Side-chain edits in a nanobody against a JAB domain-containing protein

The target is a JAB domain-containing protein: MIEAGVVIDTDGKPIHWHLPPGRSGGSLPDSRELWTIIWENRDRISGFAHTHPWNGDAWPSGTDITTFEAIEAALGRELSWWVVTLDQVALIRRDHDTHGPPYQWGVHKLRANEPEPAWVDRLRELSRGSTP

The starting nanobody, numbered sequentially along its chain: QVQLVESGGGLVQAGGSLRLSCAASGSTFNILVVGWYRQAPGKERELVAAILIDDGSTYYADSVKGRFTISRDNAKNTVYLQMNSLKPEDTAVYYCAALKGPPFQLYWGQGTQVTVSS

Predicted complex (target, then binder):
């Protein structure tokens, strides 16, 4: 199982599947190509999703948070960030109910009665690297 | 590590011009984009202009389009913000920041004050 990512537009449609060389079960490398795609699509991007390829808690890591902060600052806008495990989906956004700026991160894990975004199944599929 | 130093701020009358410089030193390869940001007292820091290092493409906030121009001199590792037709609402501390990557990391300068008097 290896990490995968996807850049998502404002209509919830994939712009670019981020599948760089060197991705593993514990890392999804950043790339110059990814930044170029984000920059070129800055007016129509809503967010980015990536997998943690295990069952369980869809929670952003400290490294994830560092990346979210850098990209949002470089674009000058807030994005929707998604963490996807084999059985959970979480949406991470700036929480405007907190004292800010900078606003704190809010995490919303989808409940069983909430529909998953349409791209989730394909993202999980791309994260299933070869199982020997 | 990269260090960013802004210069060129100051006091100017409305309608005047200033040119800000953001000089980068240290580990400057892998810089992807440089942006200018501003923060007035009690307000959020906002992106004003940015330049992509690879191809020189630019972004401008609507409030500064046609008045501000971002440019770069790669030989000097310096990015400039030419600010023309300045207005009192442009008064702020101006910061430059550089996104490096991979891995994505953002580095900030210390800021330079721009004050536009009416």
């Amino acid at each position: 199982m290896i990490e995968a990512g996807v850049v998502i537009d404002t209509d919830g449609k994939p712009i670019h599947w981020h599948l760089p060389p060197g991705r593993s079960g514990g890392s999804l490398p950043d790339s110059r190509e990814l930044w170029t795609i984000i920059w070129e699509n800055r007016d129509r991007i809503s967010g980015f999703a990536h997998t943690h390829p295990w069952n369980g808690d869809a929670w952003p890591s400290g490294t994830d948070i560092t990346t979210f902060e850098a990209i949002e600052a470089a674009l000058g806008r807030e994005l929707s960030w998604w963490v996807v495990t084999l059985d959970q989906v979480a949406l991470i956004r700036r929480d405007h109910d907190t004292h800010g700026p900078p606003y704190q991160w809010g995490v919303h894990k989808l409940r069983a009665n909430e529909p998953e975004p349409a791209w989730v199944d394909r993202l999980r599929e791309l994260s299933r690297g070869s199982t020997p | 590590q990269v260090q960013l130093v802004e210069s060129g701020g100051g006091l100017v009358q409305a309608g005047g011009s200033l040119r800000l410089s953001c000089a980068a030193s240290g580990s400057t390869f892998n810089i992807l984009v440089v942006g200018w940001y501003r923060q007035a007292p009690g307000k959020e820091r906002e992106l004003v202009a940015a330049i992509l290092i690879d191809d020189g493409s630019t972004y401008y906030a609507d409030s500064v389009k046609g008045r501000f121009t971002i440019s770069r001199d790669n030989a000097k590792n310096t990015v400039y913000l030419q600010m023309n037709s300045l207005k009192p609402e442009d008064t702020a501390v101006y910061y430059c920041a550089a996104l490096k990557g991979p891995p994505f990391q953002l580095y900030w300068g210390q800021g330079t004050q721009v004050t536009v008097s009416s």

All structures and binding effects here are inferred by computation, not measured.

1. The predicted outcome for S57P/Y59L, compared with the starting design, is a large loss. In the binder's CDR2, Ser57 originally hydrogen-bonds to target Trp39, while Tyr59 lies against target Trp39 and Arg42. Proline has no hydroxyl and constrains the backbone, and leucine lacks the flat ring. The variant has no reliably modelled placement, so neither edit can be singled out, and the start remains the working design.

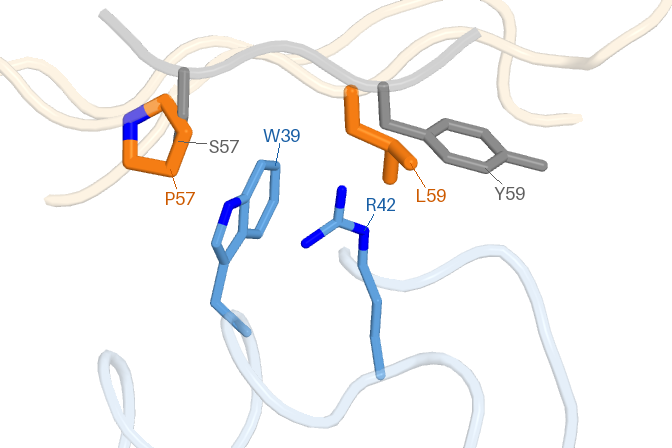
S57P/Y59L near target Trp39 and Arg42, with old side chains in gray, new ones in orange and target residues in blue. Dashes in these pictures mark polar contacts in a single prediction; some don't hold up in repeat predictions, and the text doesn't count them.

2. A50M yields a binder predicted to grip the target less firmly than the working design. Methionine at this CDR2 position touches target Trp39, as alanine does, but binder Val33 loses that tryptophan and framework Leu47 loses target Gly76. The longer side chain probably crowds its neighbours.

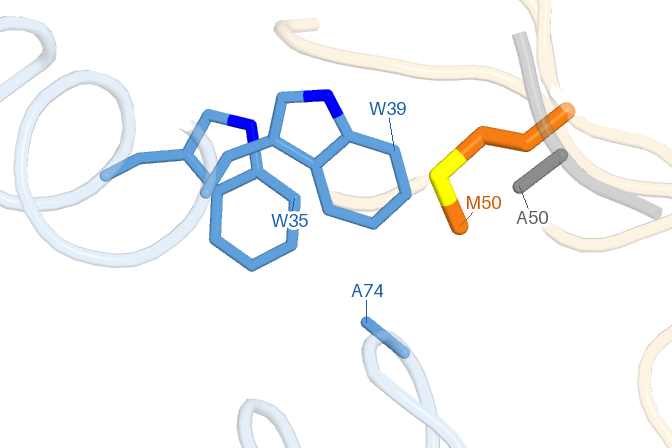
A50M with target Trp35, Trp39 and Ala74.

3. Were the binder to take on A50F, the expected result would be a loss of binding. The ring reaches target Trp35 as well as Trp39, but the binder shifts, parting its Leu32 from Trp35 and its Val33 from Trp39. Both larger residues cost existing contacts, which suggests little spare room, and Ala50 stays.

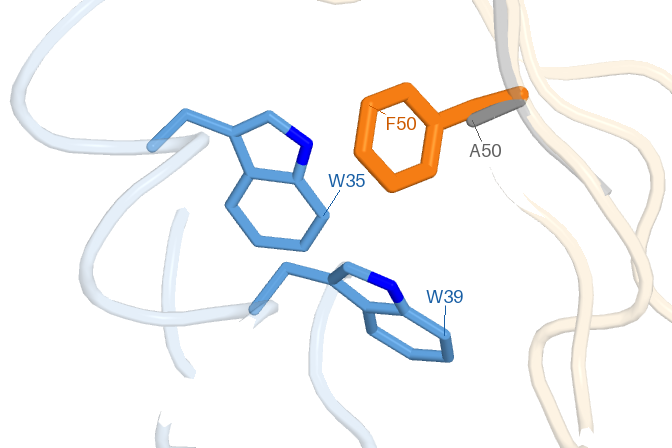
A50F with target Trp35 and Trp39, the old binder laid onto the new pose.

4. The prediction is that V33M/L106I strengthens binding. In CDR1, Met33 keeps valine's contacts with target Trp35 and Trp39 and extends to Ala74. In CDR3, Ile106 keeps leucine's contacts with target Ala70 and Ala73 and also reaches Ala74. Fuller nonpolar coverage of these helical residues may outweigh the loss of binder Ser57's hydrogen bond, though the edits cannot be credited separately. Both enter the working design.

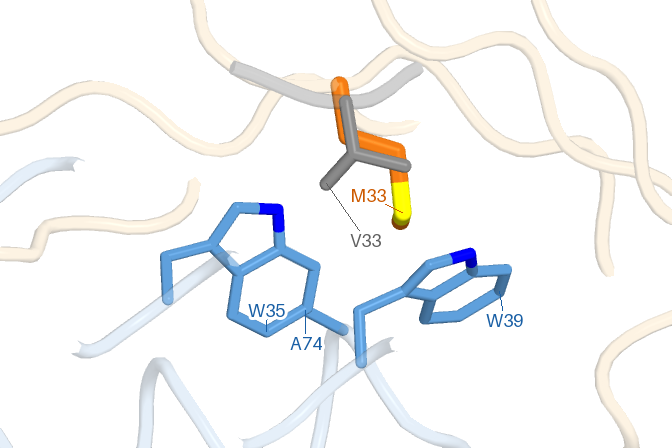
V33M with target Trp35, Trp39 and Ala74.

5. In the model, F104R seems to hurt binding severely. Phe104, in CDR3, rests against target Asp30 and the hydrophobic Leu34, Trp35 and Ile71. Arginine forms a salt bridge with Asp30, keeps Ile71 and adds Thr67, but gives up Leu34 and Trp35. The charge pair apparently cannot repay the lost ring packing, so Phe104 is retained.

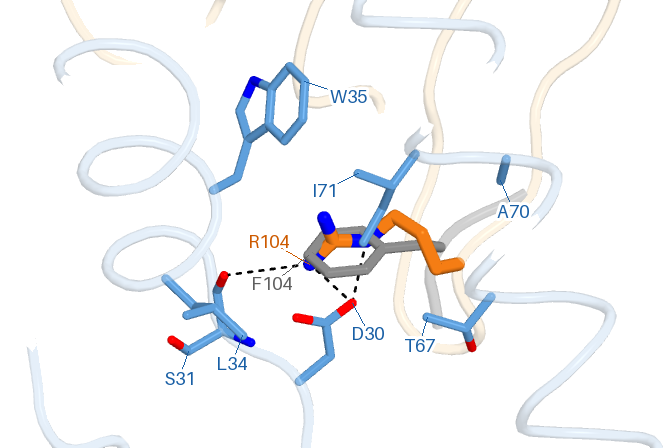
F104R with target Asp30, Leu34, Trp35, Ile71 and nearby residues.

6. When P102G is introduced, the complex is predicted to be tighter. Pro102, in CDR3, leans on target Asp30, whereas glycine makes a backbone hydrogen bond to target Ser31. Binder Phe104 leaves Asp30 and gains target Thr67. Glycine has the amide hydrogen and flexibility that proline lacks, which may let CDR3 settle against this target loop. Gly102 joins the working design.

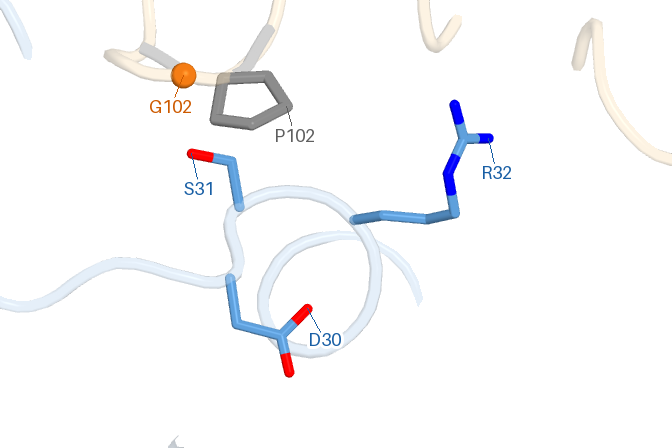
P102G with target Asp30, Ser31 and Arg32.

7. For the reversion I106L, the computed outcome against the working design is a loss. Either isomer touches target Ala70, Ala73 and Ala74, so the local contacts do not explain the difference. Nearby, binder Leu99 loses Ala70 and the Gly102 hydrogen bond moves from target Ser31 to Asp30. Isoleucine's branching may position the loop better, and it is kept.

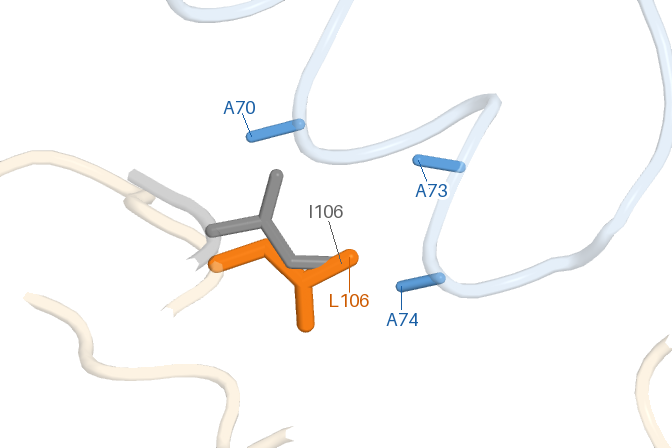
I106L with target Ala70, Ala73 and Ala74.

8. M33L/G102V gives a binder expected to hold the target less firmly. Leu33 still meets target Trp35 and Trp39 but falls short of Ala74. Val102 touches target Asp30 and Ser31 without glycine's hydrogen bond to the latter. Shorter reach, a stiffer loop or both could be responsible, and neither edit is adopted.

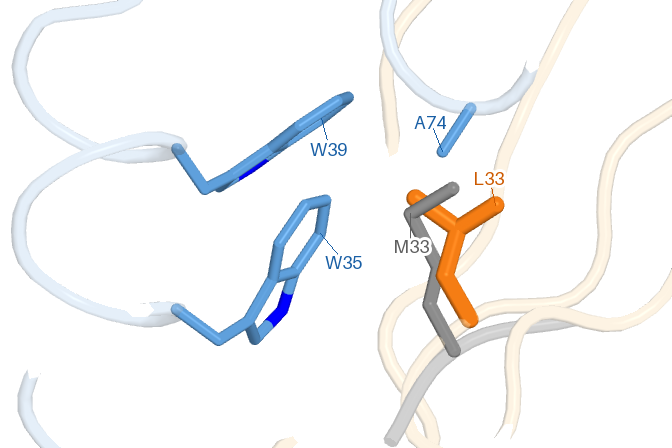
M33L with target Trp35, Trp39 and Ala74.

9. With Y59F/L99P, the modelled result is a loss of binding. Phe59 preserves tyrosine's contact with target Trp39. In CDR3, Leu99 spans target Trp35, Ala70 and Ala74, but proline retains only Trp35. The binder shifts, and its Met33 also leaves Ala74. The contacts cast suspicion on proline, although this pair alone cannot settle the matter. The working design is unchanged.

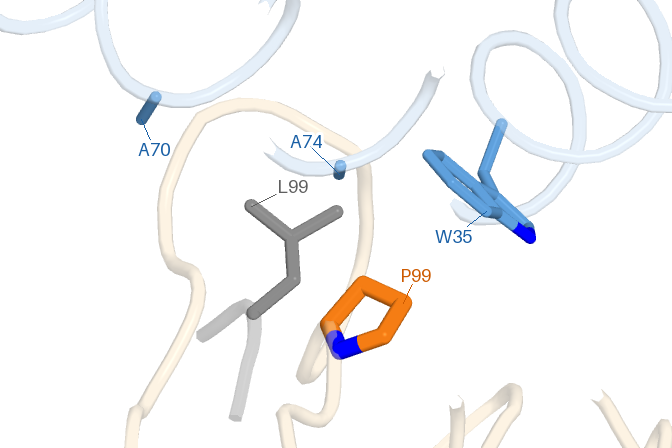
L99P with target Trp35, Ala70 and Ala74.

10. F104H is predicted to weaken binding greatly. Histidine hydrogen-bonds to the backbone of target Ser31 and stays against Thr67 and Ile71, yet like arginine it loses Leu34 and Trp35. Its smaller, more polar ring seems a poor match for this hydrophobic site, and the edit is dropped.

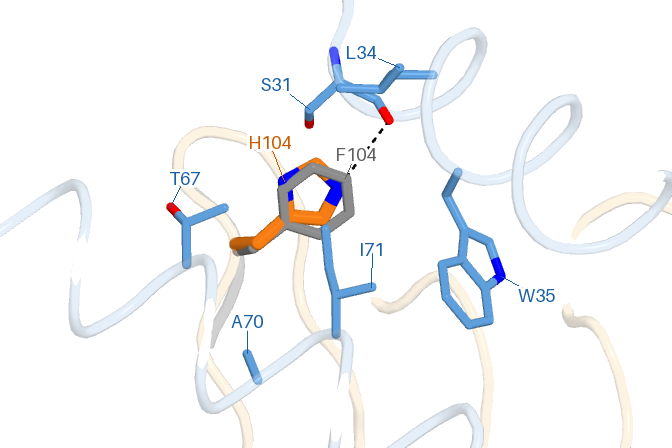
F104H with target Ser31, Leu34, Trp35, Ile71 and nearby residues.

11. The M33I/L99S pair seems, by computation, to hurt badly. In the working design, Met33 and Leu99 both cover target Trp35 and Ala74. Isoleucine has less reach than methionine, and serine is small and polar, so much of that cover is probably removed. With no dependable model of the complex, the new contacts and each edit's share are unknown. Neither is kept.

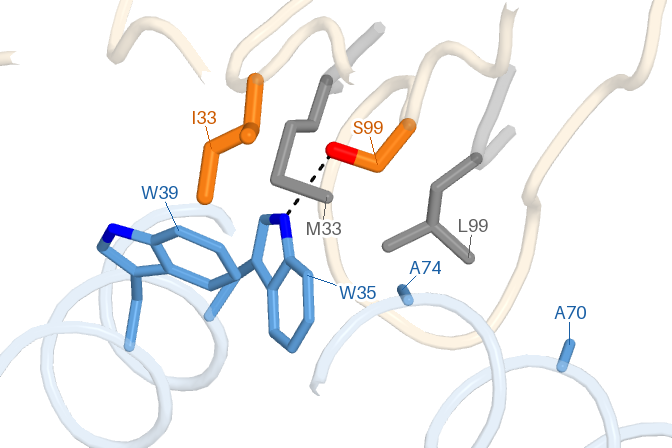
M33I/L99S with target Trp35, Trp39, Ala70 and Ala74.

12. When Y59F is introduced alone, predicted binding is essentially no different. The ring lies against target Trp39 with or without its hydroxyl, which therefore appears dispensable. This points to L99P as the likely cause of the loss in variant 9. The working design keeps Tyr59.

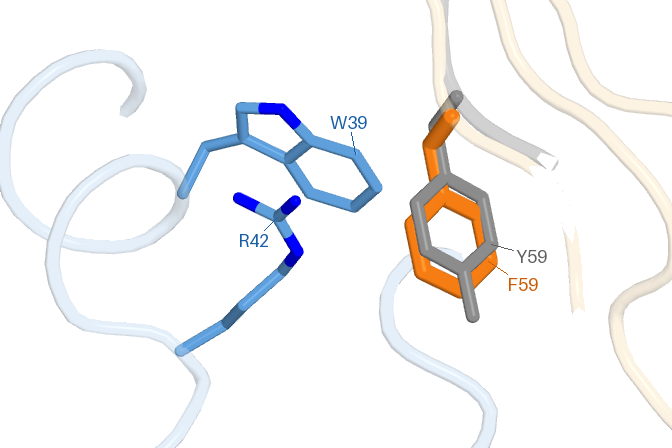
Y59F with target Trp39 and Arg42.

13. The predicted outcome for G101S, relative to the working design, is a wash. Gly101 in CDR3 only grazes target Ser31, and serine only grazes Asp30. The backbone hydrogen bond of binder Gly102 switches from Ser31 to Asp30, and binder Phe104 also bonds to Asp30, suggesting that either arrangement serves. Gly101 stays.

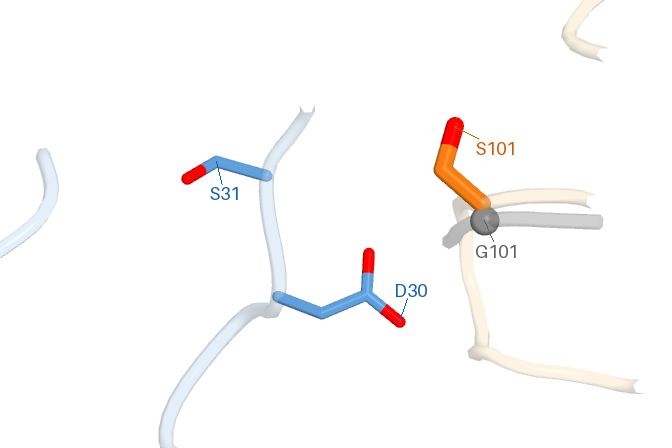
G101S with target Asp30 and Ser31.

14. N30H/I106V yields a binder with a weaker predicted grip. Asn30 in CDR1 merely brushes target Arg32, and histidine finds no lasting contact. Val106, a carbon shorter than isoleucine, keeps target Ala70 but loses Ala73 and Ala74, while binder Leu99 loses Ala70. Thinner packing on the helix is the likelier cause, though it is not isolated. Both edits are set aside.

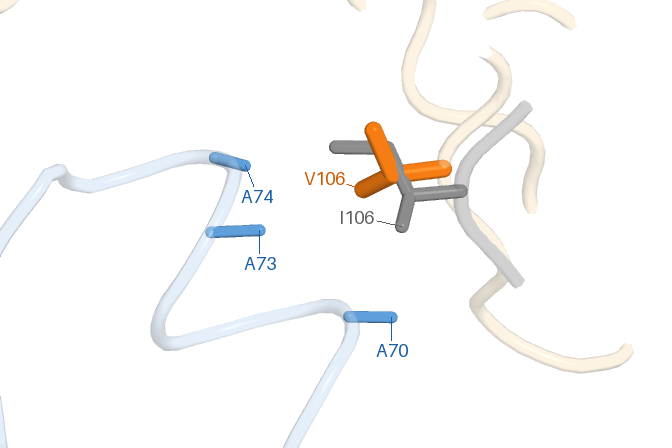
I106V with target Ala70, Ala73 and Ala74.

15. Were the binder to take on F104Y, little change in binding would be expected. Tyrosine keeps phenylalanine's contacts, including target Leu34 and Trp35, and adds hydrogen bonds to the backbone of Ser31 and to Trp35, for no net benefit. Taken with arginine and histidine, this suggests that packing by a six-membered aromatic ring matters more here than polar bonds. Phe104 remains.

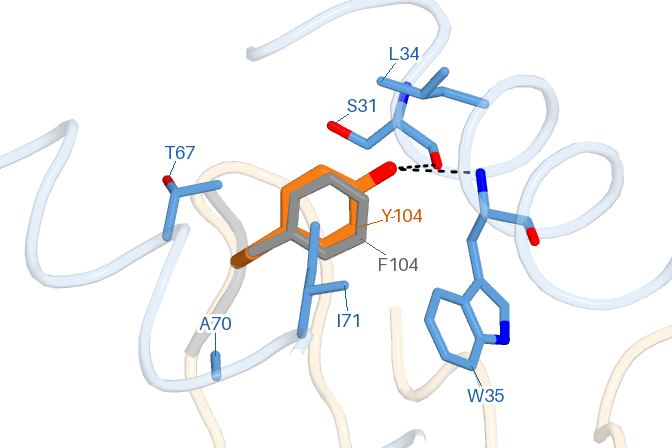
F104Y with target Ser31, Leu34, Trp35, Ile71 and nearby residues.

16. The expectation is that L52N strengthens binding. In the working design, Leu52 of CDR2 touches only target Trp39. Asparagine keeps that contact and hydrogen-bonds to target Trp35, while framework Tyr37 and Leu47 gain packing against target Ala73 and Leu75, respectively. The amide may help by supplying a polar partner without sacrificing its own packing. Asn52 is carried forward.

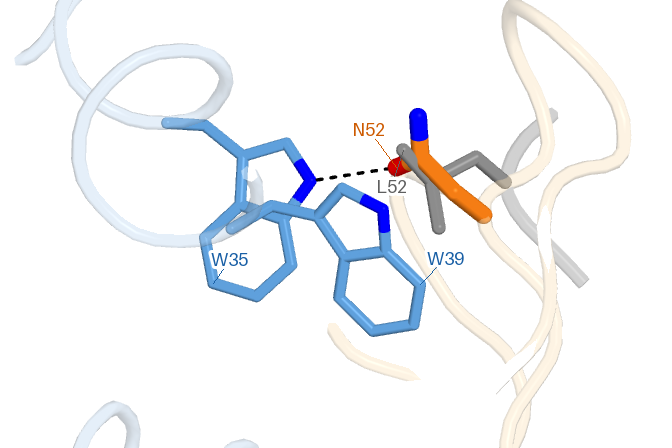
L52N with target Trp35 and Trp39.

The best design overall carries V33M/L52N/P102G/L106I. Its interface is modelled with confidence, and it is predicted to bind far better than the start.

Final sequence: QVQLVESGGGLVQAGGSLRLSCAASGSTFNILMVGWYRQAPGKERELVAAINIDDGSTYYADSVKGRFTISRDNAKNTVYLQMNSLKPEDTAVYYCAALKGGPFQIYWGQGTQVTVSS

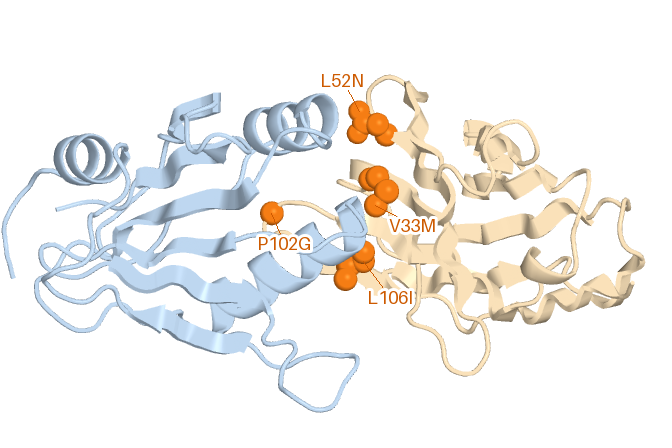
The whole final complex, with the target in pale blue, the binder in pale orange and the side chains that differ from the start as orange spheres.

Against this target, the predictions favor nonpolar cover over the helical residues Trp35, Trp39, Ala70, Ala73 and Ala74. On the binder, that means long, flexible Met33 and aliphatic Leu99 bridging target Trp35 and Ala74, branched Ile106 over the alanines, and phenylalanine or tyrosine at 104 against target Leu34, Trp35 and Ile71. The evidence for positions 33 and 99 comes only from paired edits.

Around this core, the models favor a small residue at binder position 50, asparagine at 52 to hydrogen-bond with target Trp35, and glycine at 102 beside target Asp30 and Ser31. They tolerate phenylalanine at 59 and serine at 101. They disfavor bulk at 50, leucine at 106, proline at 99 or 102, and the combination of Pro57 with Leu59. They also strongly disfavor arginine or histidine at 104, where a new polar bond comes at the expense of hydrophobic packing.